# Mutating a nanobody against a Chryseobacterium SH3 domain-containing protein

Target sequence: MKYIYPKESNTNFIIQDSDGFTNLRKEKNSSSQILQKINTGEQVEVLDQNGDWWLVVSKEGKKGYVHKSRIKSE

Starting nanobody, numbered sequentially along the chain: QVQLVESGGGVVQPGRSLRLSCAASGSISGIDLVGWYRQAPGKQRELVASIYLGNNSTNYADSVKGRFTISRDNSKNTMYLQMNSLKPEDTAVYYCYALRLRDGSGGYVKLYRYWGQGTQVTVSS

Computed backbone of the complex, before any changes:
């Protein structure tokens, strides 16, 4: 019997920012409330890739927006 | 629990088409994202196409844009991947994927991921 999901789920999306982190924001702009910081190398779940601000969920479970330039697909 | 069952894979010549189906059953209300991943030998699993059900936005990997189309038939709880103009590089095991988000405490969400068992697509002359 196979699992409902594979043991090793791979989202293939990680944060990459030369500052060492990027801000997870409430809205699709750089002036909106910062919900948390996400360190470079952390995986995120990408929900919506429409436009320049992608809707993601952090490993802590916070949903918000990150600019696509800070997301690396592996 | 959610169960996903893929079908429609096979061996086809380059330039031909295939249509993959993914039938969902179980506790399927409240799914937030559905999609297709694929994994070729020696490569990491990669996202092919997805639909975010919050706004019905679709997304595609660059390598399949213009050739593949993801769609749903809500009356049948079935998702499809129409694959046109197939290339040898599309050879992979294709997995149906679903994601459910549940509100947790403190405004955080919990992610529940569901995978099908996969269906093989082979594009070879």
């Amino acid at each position: 019997m196979k699992y409902i999901y594979p043991k090793e789920s791979n989202t293939n999306f990680i944060i990459q920012d030369s500052d060492g982190f990027t801000n997870l924001r409430k809205e699709k702009n750089s002036s909106s409330q910062i919900l948390q910081k996400i360190n470079t190398g952390e995986q995120v779940e990408v929900l919506d890739q429409n436009g320049d601000w992608w809707l993601v969920v952090s490993k802590e479970g916070k949903k918000g927006y990150v600019h696509k330039s800070r997301i690396k697909s592996e | 629990q959610v169960q996903l069952v893929e079908s429609g894979g096979g061996v086809v010549q380059p330039g031909r088409s295939l249509r993959l189906s993914c039938a969902a059953s179980g506790s399927i209300s409240g799914i937030d994202l559905v999609g297709w991943y694929r994994q070729a030998p020696g490569k990491q699993r990669e996202l092919v196409a997805s639909i975010y059900l919050g706004n019905n936005s679709t997304n595609y990997a660059d390598s399949v844009k213009g050739r593949f189309t993801i769609s749903r038939d809500n009356s049948k709880n079935t998702m499809y991947l129409q694959m046109n103009s197939l290339k040898p590089e599309d050879t992979a095991v294709y997995y149906c994927y679903a994601l459910r988000l549940r509100d947790g405490s403190g405004g955080y969400v919990k992610l529940y991921r569901y995978w099908g068992q996969g269906t093989q697509v082979t594009v070879s002359s």

All structures and outcomes here are computed predictions, with no experimental measurement behind them.

## Y52F/N59W/L111A

In the binder's CDR2, Y52 lies against target L47, D48 and L55, and N59 against target Q49. CDR3 residue L111 touches target E45 and V57.

The mutant shows a large predicted loss, with no reliable binding arrangement. The missing hydroxyl, bulky tryptophan or shortened side chain could each be responsible.

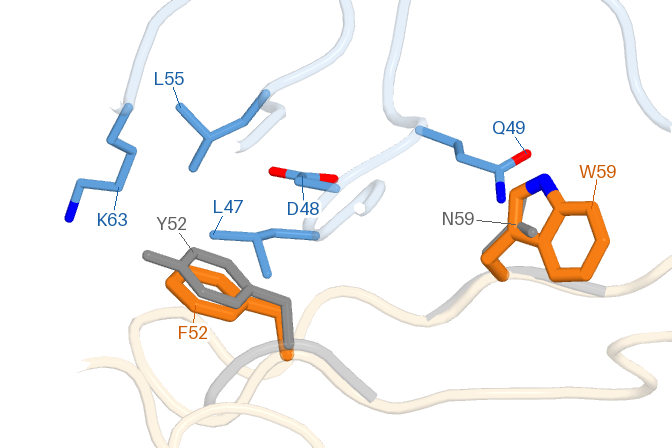
N59W and Y52F overlaid on the parent's pose near target L47, D48 and Q49, with old side chains gray, new ones orange and target residues blue. In every panel, a dashed line is a polar contact in that particular model; some don't hold up in repeat predictions, and the text doesn't count them.

## G107Q/Y108W/Y114L

Within CDR3, Y108 rests on target E60, G61 and K62, while G107 and Y114 only graze target K62 and Y5, respectively.

A predicted loss follows. The mutant cannot be placed confidently, so contacts offer no explanation.

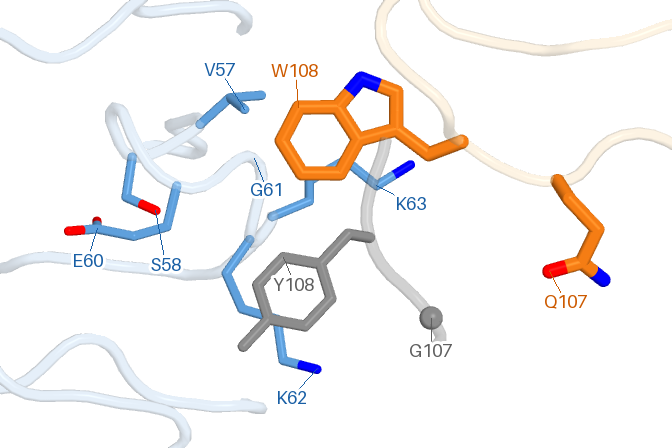
Y108W and G107Q overlaid on the parent's pose near target E60, G61 and K62.

## S57T/L101F/Y108D

CDR2 residue S57 hydrogen-bonds to target D48. In CDR3, L101 touches target L47, and Y108 covers target E60 through K62.

The predicted loss is large, and the pose becomes uncertain. Added bulk at 57 or 101 may crowd the interface, but no mutation is isolated.

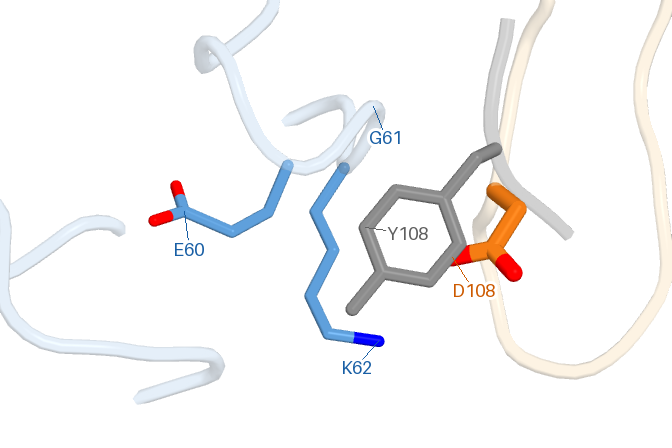
Y108D beside target E60, G61 and K62.

## L33F/Y108I

CDR1 residue L33 contacts target L47, and binder Y108 lies along target E60 through K62.

Predicted binding is essentially unchanged, and the parent sequence stays. Binder F33 still meets target L47, while I108 keeps target G61 and K62. Framework contacts shift from target N12 and F13 to P6. An aromatic ring appears dispensable at 108.

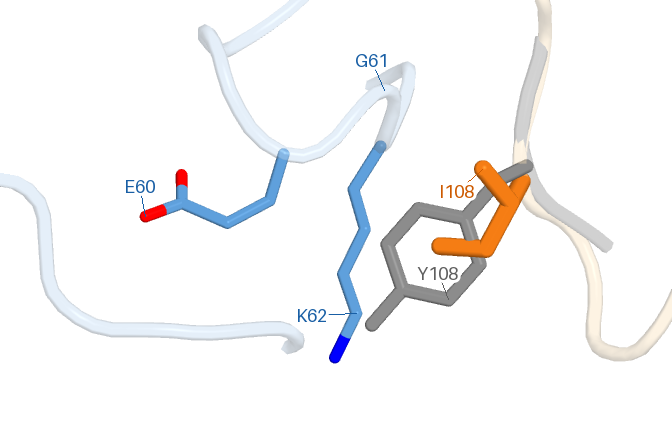
Y108I beside target E60, G61 and K62.

## Y52R/Y114E

Binder Y52 spans target L47, D48 and L55, whereas Y114 just brushes target Y5.

This pair gives a predicted loss. Binder R52 forms a salt bridge with target D48 but gives up the leucines, and E114 has no steady partner. The charge pair may not repay the lost hydrophobic contact.

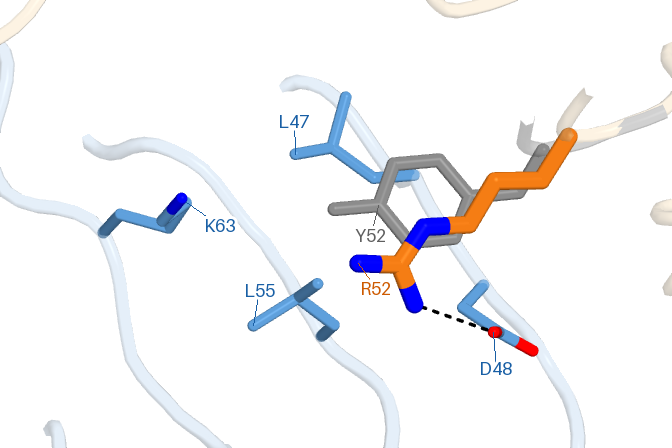
Y52R among target L47, D48 and L55.

## S57P/Y97P/L101E

Binder S57 hydrogen-bonds to target D48. In CDR3, Y97 hydrogen-bonds to target E45, and L101 touches target L47.

The result is a large predicted loss without a dependable pose. Proline can supply neither hydrogen bond and restricts the backbone, while glutamate probably suits a leucine neighbor poorly.

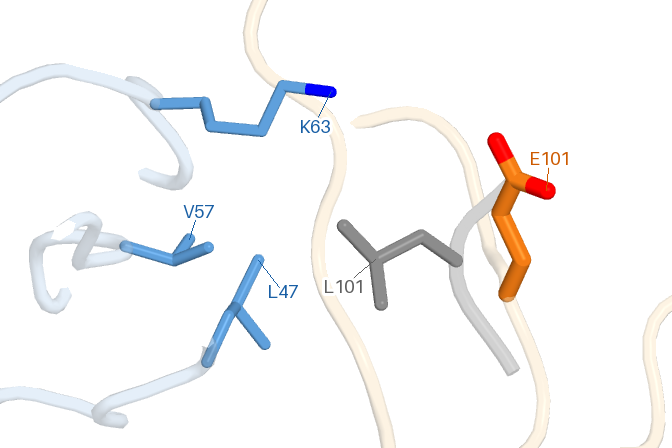
L101E overlaid on the parent's pose near target L47, V57 and K63.

## Y52R/R113F

Binder Y52 covers target L47, D48 and L55, and CDR3 residue R113 forms a salt bridge with target E45.

No trustworthy complex emerges, and the predicted loss is large. Since Y52R fares less badly alongside Y114E, removing the positive charge at 113 may add to the damage.

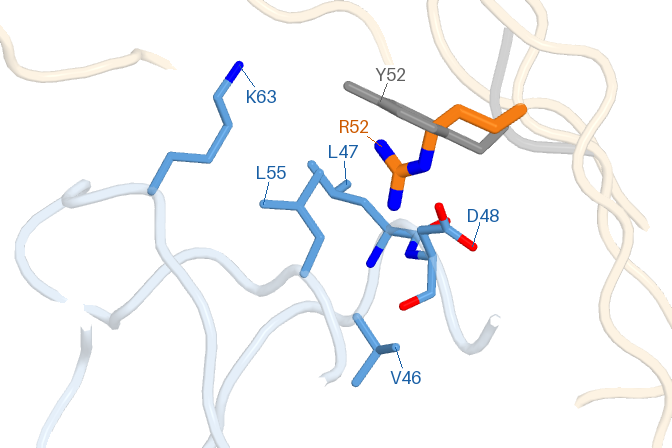
Y52R overlaid on the parent's pose near target L47, D48 and L55.

## Y52M/G107D/R113I

Binder Y52 sits on target L47, D48 and L55, G107 skims target K62, and R113 pairs with target E45.

Again there is a large predicted loss and an unresolved pose. Isoleucine cannot replace the salt bridge, and flexible methionine may substitute poorly for a flat ring.

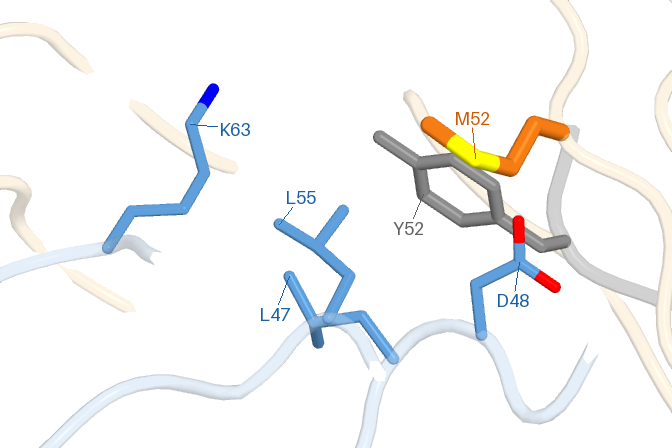
Y52M near target L47, D48 and L55.

## Y97G/L101I/L111D

Binder Y97 hydrogen-bonds to target E45, L101 meets target L47, and L111 lies against target E45 and V57.

The mutant suffers a large predicted loss and has no credible placement. Glycine removes a hydrogen-bonding side chain, and aspartate at 111 would probably repel target E45.

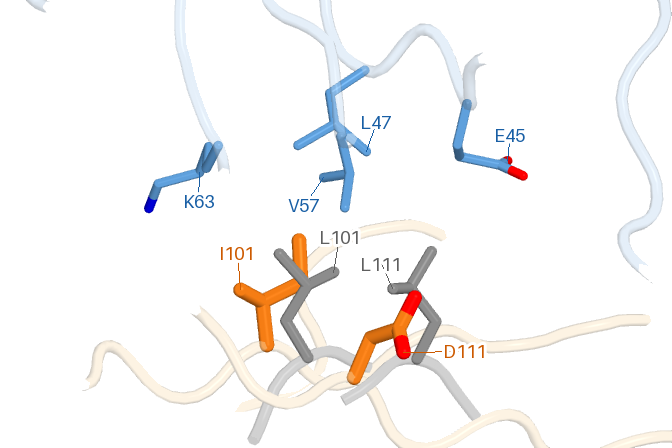
L101I and L111D near target E45, L47 and V57.

## D103Y/Y114W

In CDR3, D103 has no steady target contact, and Y114 only grazes target Y5.

Together the mutations yield a predicted gain, and this mutant becomes the parent sequence. Binder Y103 hydrogen-bonds to target K63, while W114 has no lasting contact and framework R45 loses its backbone hydrogen bond to target N12. Tyrosine's longer reach plausibly explains the gain, though it is not tested alone.

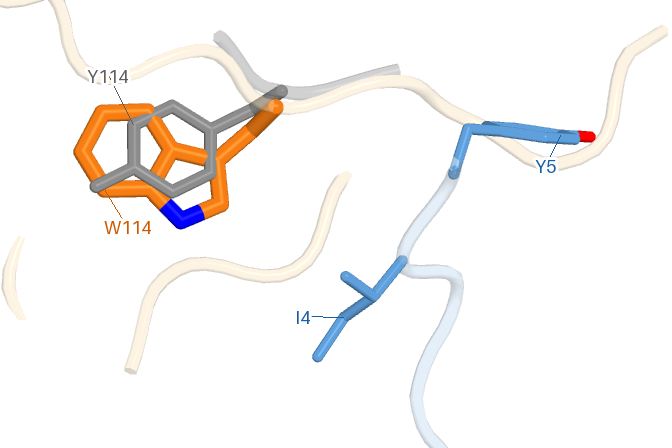
Y114W near target I4 and Y5.

## G106E/G107T/Y108D

Binder G106 and G107 lightly touch target K62, with G107 also near G61. Binder Y108 rests against that same lysine.

A predicted gain results, and all three mutations enter the parent sequence. Binder E106 and D108 form salt bridges with target K26 and K62, respectively. Binder T107 touches target L35 and makes a backbone-to-backbone hydrogen bond with K63.

An acidic loop seems to complement these lysines. Y108D also appears in the earlier S57T/L101F/Y108D mutant, so that loss probably reflects its companions or the different background.

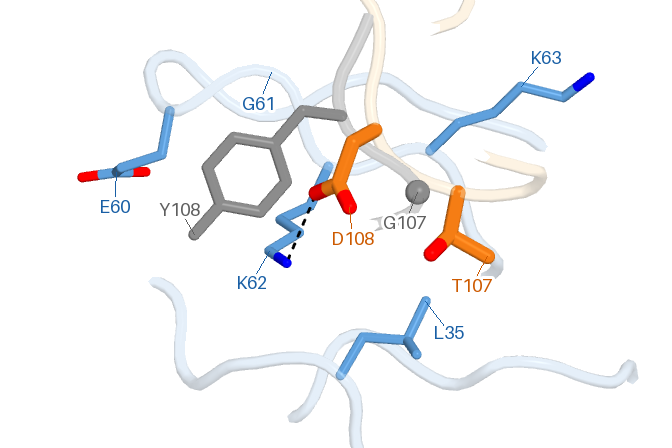
Y108D and G107T beside target L35, K62 and K63.

## L99I/R113K/W114Y

CDR3 residue L99 contacts target E45, with which binder R113 forms a salt bridge. Binder W114 has no steady partner.

The combination brings a predicted gain and becomes the parent sequence, restoring the original Y114. Binder I99 now touches target L47 as well as E45, and K113 preserves the salt bridge. Isoleucine's branching may fit this surface better, although binder N59 loses hydrogen bonds to the target backbone.

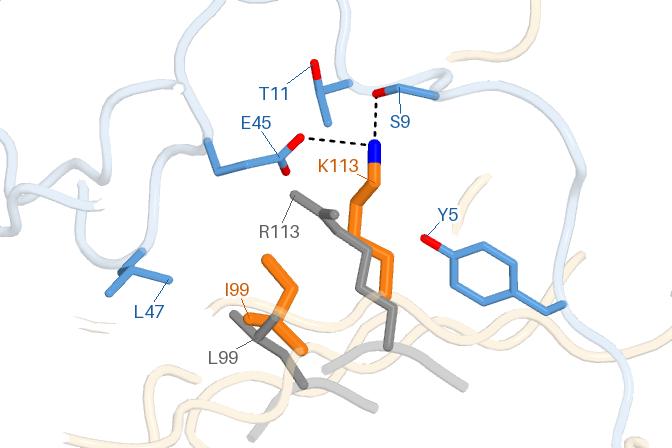
R113K and L99I near target E45 and L47.

## G26S/Y52D/N55Q

CDR1 residue G26 makes no steady contact. In CDR2, Y52 covers target L47, D48 and L55, and N55 hydrogen-bonds to that aspartate.

A large predicted loss leaves the pose in doubt. Aspartate at 52 would remove the ring and put negative charge beside target D48, a likely mismatch.

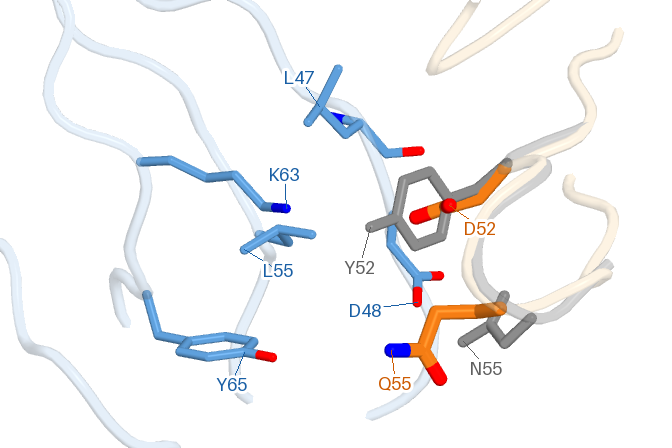
Y52D and N55Q overlaid on the parent's pose near target L47, D48 and L55.

## G30S/L53V/T58K

Binder G30, in CDR1, and L53 and T58, in CDR2, all lack steady target contacts.

There is no appreciable predicted gain or loss, so the parent sequence is kept. The replacements also stay clear of the target. Binder Y97 loses its hydrogen bond to target E45, suggesting that this bond is not essential.

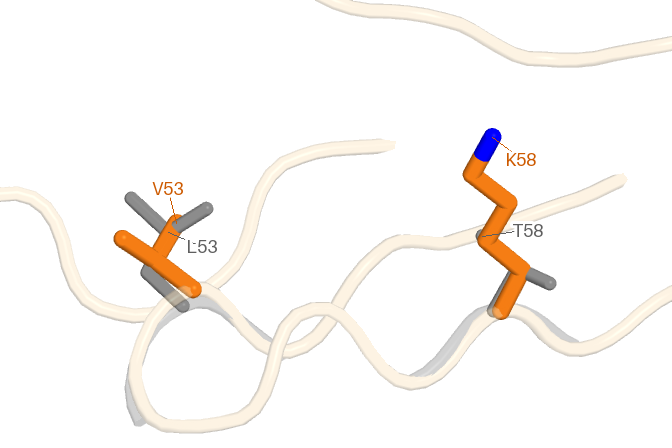
T58K and L53V, with no target residue close enough to draw.

## I28L/L33A/G54P

Binder L33 touches target L47, while I28 in CDR1 and G54 in CDR2 have no steady partners.

The prediction hardly moves, and these mutations are not retained. Only binder A33 reaches the target, faintly, at L47. With both phenylalanine and alanine tolerated, position 33 seems undemanding.

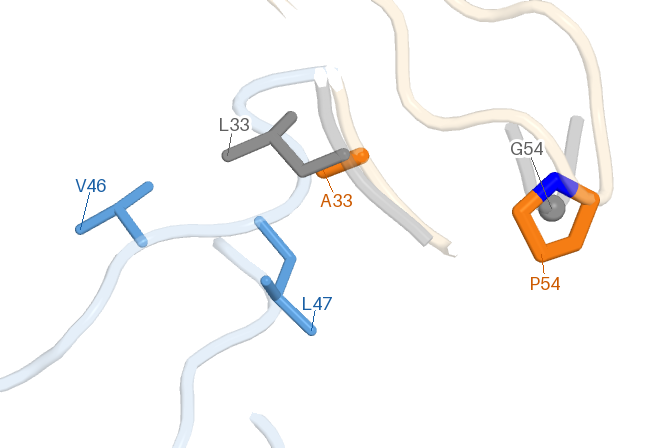
L33A and G54P near target V46 and L47.

## G26L/L101A/Y103W

Binder G26 has no steady contact, L101 lightly touches target L47, V57 and K63, and Y103 both lies against and hydrogen-bonds to target K63.

Here the predicted loss is large. Binder L26 and A101 make no steady contacts, and W103 still touches target K63 but lacks the hydrogen bond. The missing hydroxyl or a gap left at 101 could be responsible.

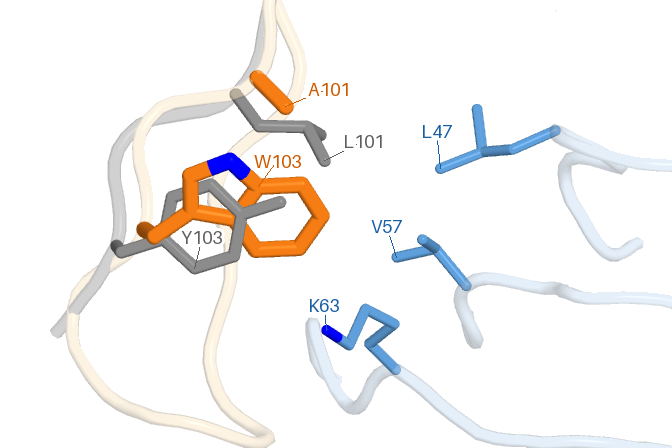
Y103W and L101A near target L47, V57 and K63.

## Y52H/L101W/V109H

Binder Y52 covers target L47, D48 and L55, and L101 grazes target L47, V57 and K63. CDR3 residue V109 nestles against target V57, G61 and K63, with a backbone hydrogen bond to G61.

This mutant incurs a large predicted loss and cannot be positioned reliably. Histidines may be too polar for these sites, and tryptophan too bulky.

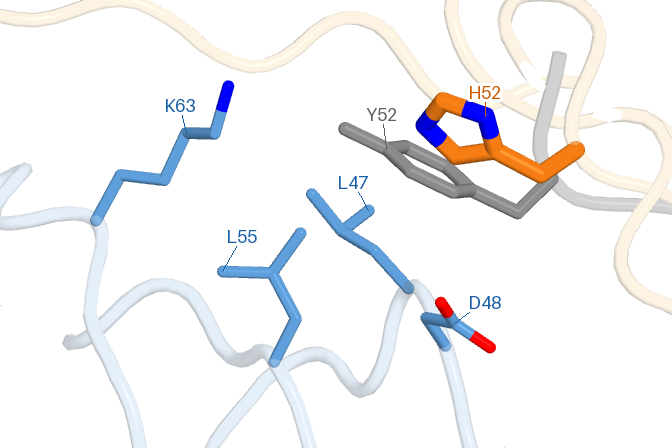
Y52H overlaid on the parent's pose near target L47, D48 and L55.

## Y52G/T107W

Binder Y52 lies on target L47, D48 and L55. Binder T107 touches target L35 and bonds to target K63 through their backbones.

The outcome is a predicted loss. Binder W107 keeps both contacts and adds target K26, whereas G52 has no steady contact and Y97 no longer bonds to target E45. Losing the ring at 52 is the likelier cause.

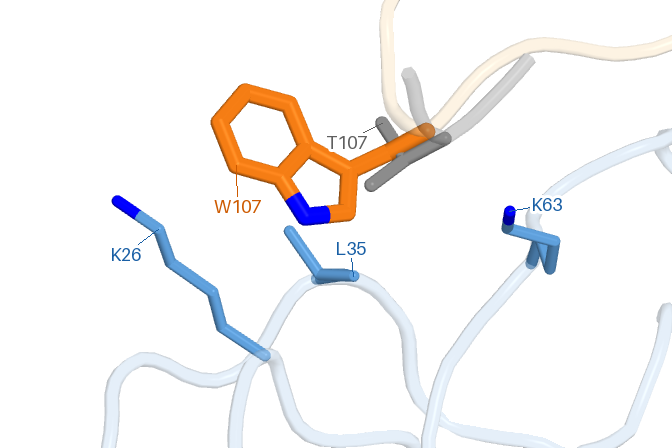
T107W beside target K26, L35 and K63.

## The resulting design

The best design carries L99I/D103Y/G106E/G107T/Y108D/R113K, all in CDR3. It has a confidently modelled interface and a large predicted gain over the start.

Final sequence: QVQLVESGGGVVQPGRSLRLSCAASGSISGIDLVGWYRQAPGKQRELVASIYLGNNSTNYADSVKGRFTISRDNSKNTMYLQMNSLKPEDTAVYYCYAIRLRYGSETDVKLYKYWGQGTQVTVSS

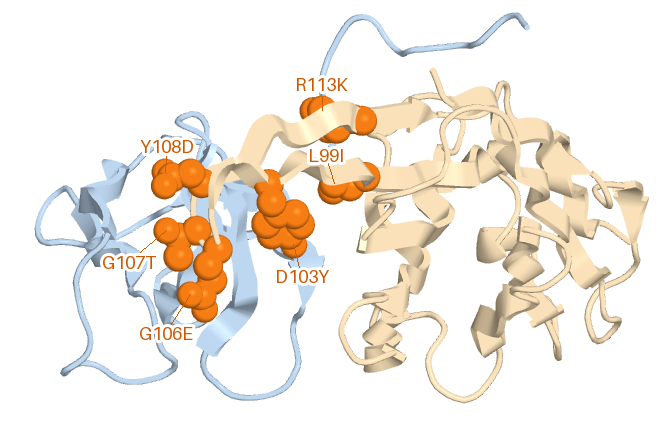
The final complex, with the target pale blue, the binder pale orange and side chains that differ from the start as orange spheres.

## What the target favors

The predictions favor tyrosine at binder position 52, covering target L47 and L55, with N55 and S57 hydrogen-bonding to target D48. Every mutant replacing Y52 shows a predicted loss, though each carries other mutations too.

Around target E45, L47 and V57, they favor aliphatic side chains at binder 99, 101, 109 and 111, with a positive charge at 113 to pair with target E45.

Along target G61 through K63, the favored binder has tyrosine at 103, aspartate at 108 and backbone hydrogen bonds from 107 and 109. The case for binder E106 is weaker, because its salt bridge is absent from the final model.

The predictions argue against acidic residues facing target E45 or D48, uncharged replacements at binder 113, and prolines at 57 or 97. Binder positions 28, 30, 33, 53, 54 and 58 appear more forgiving.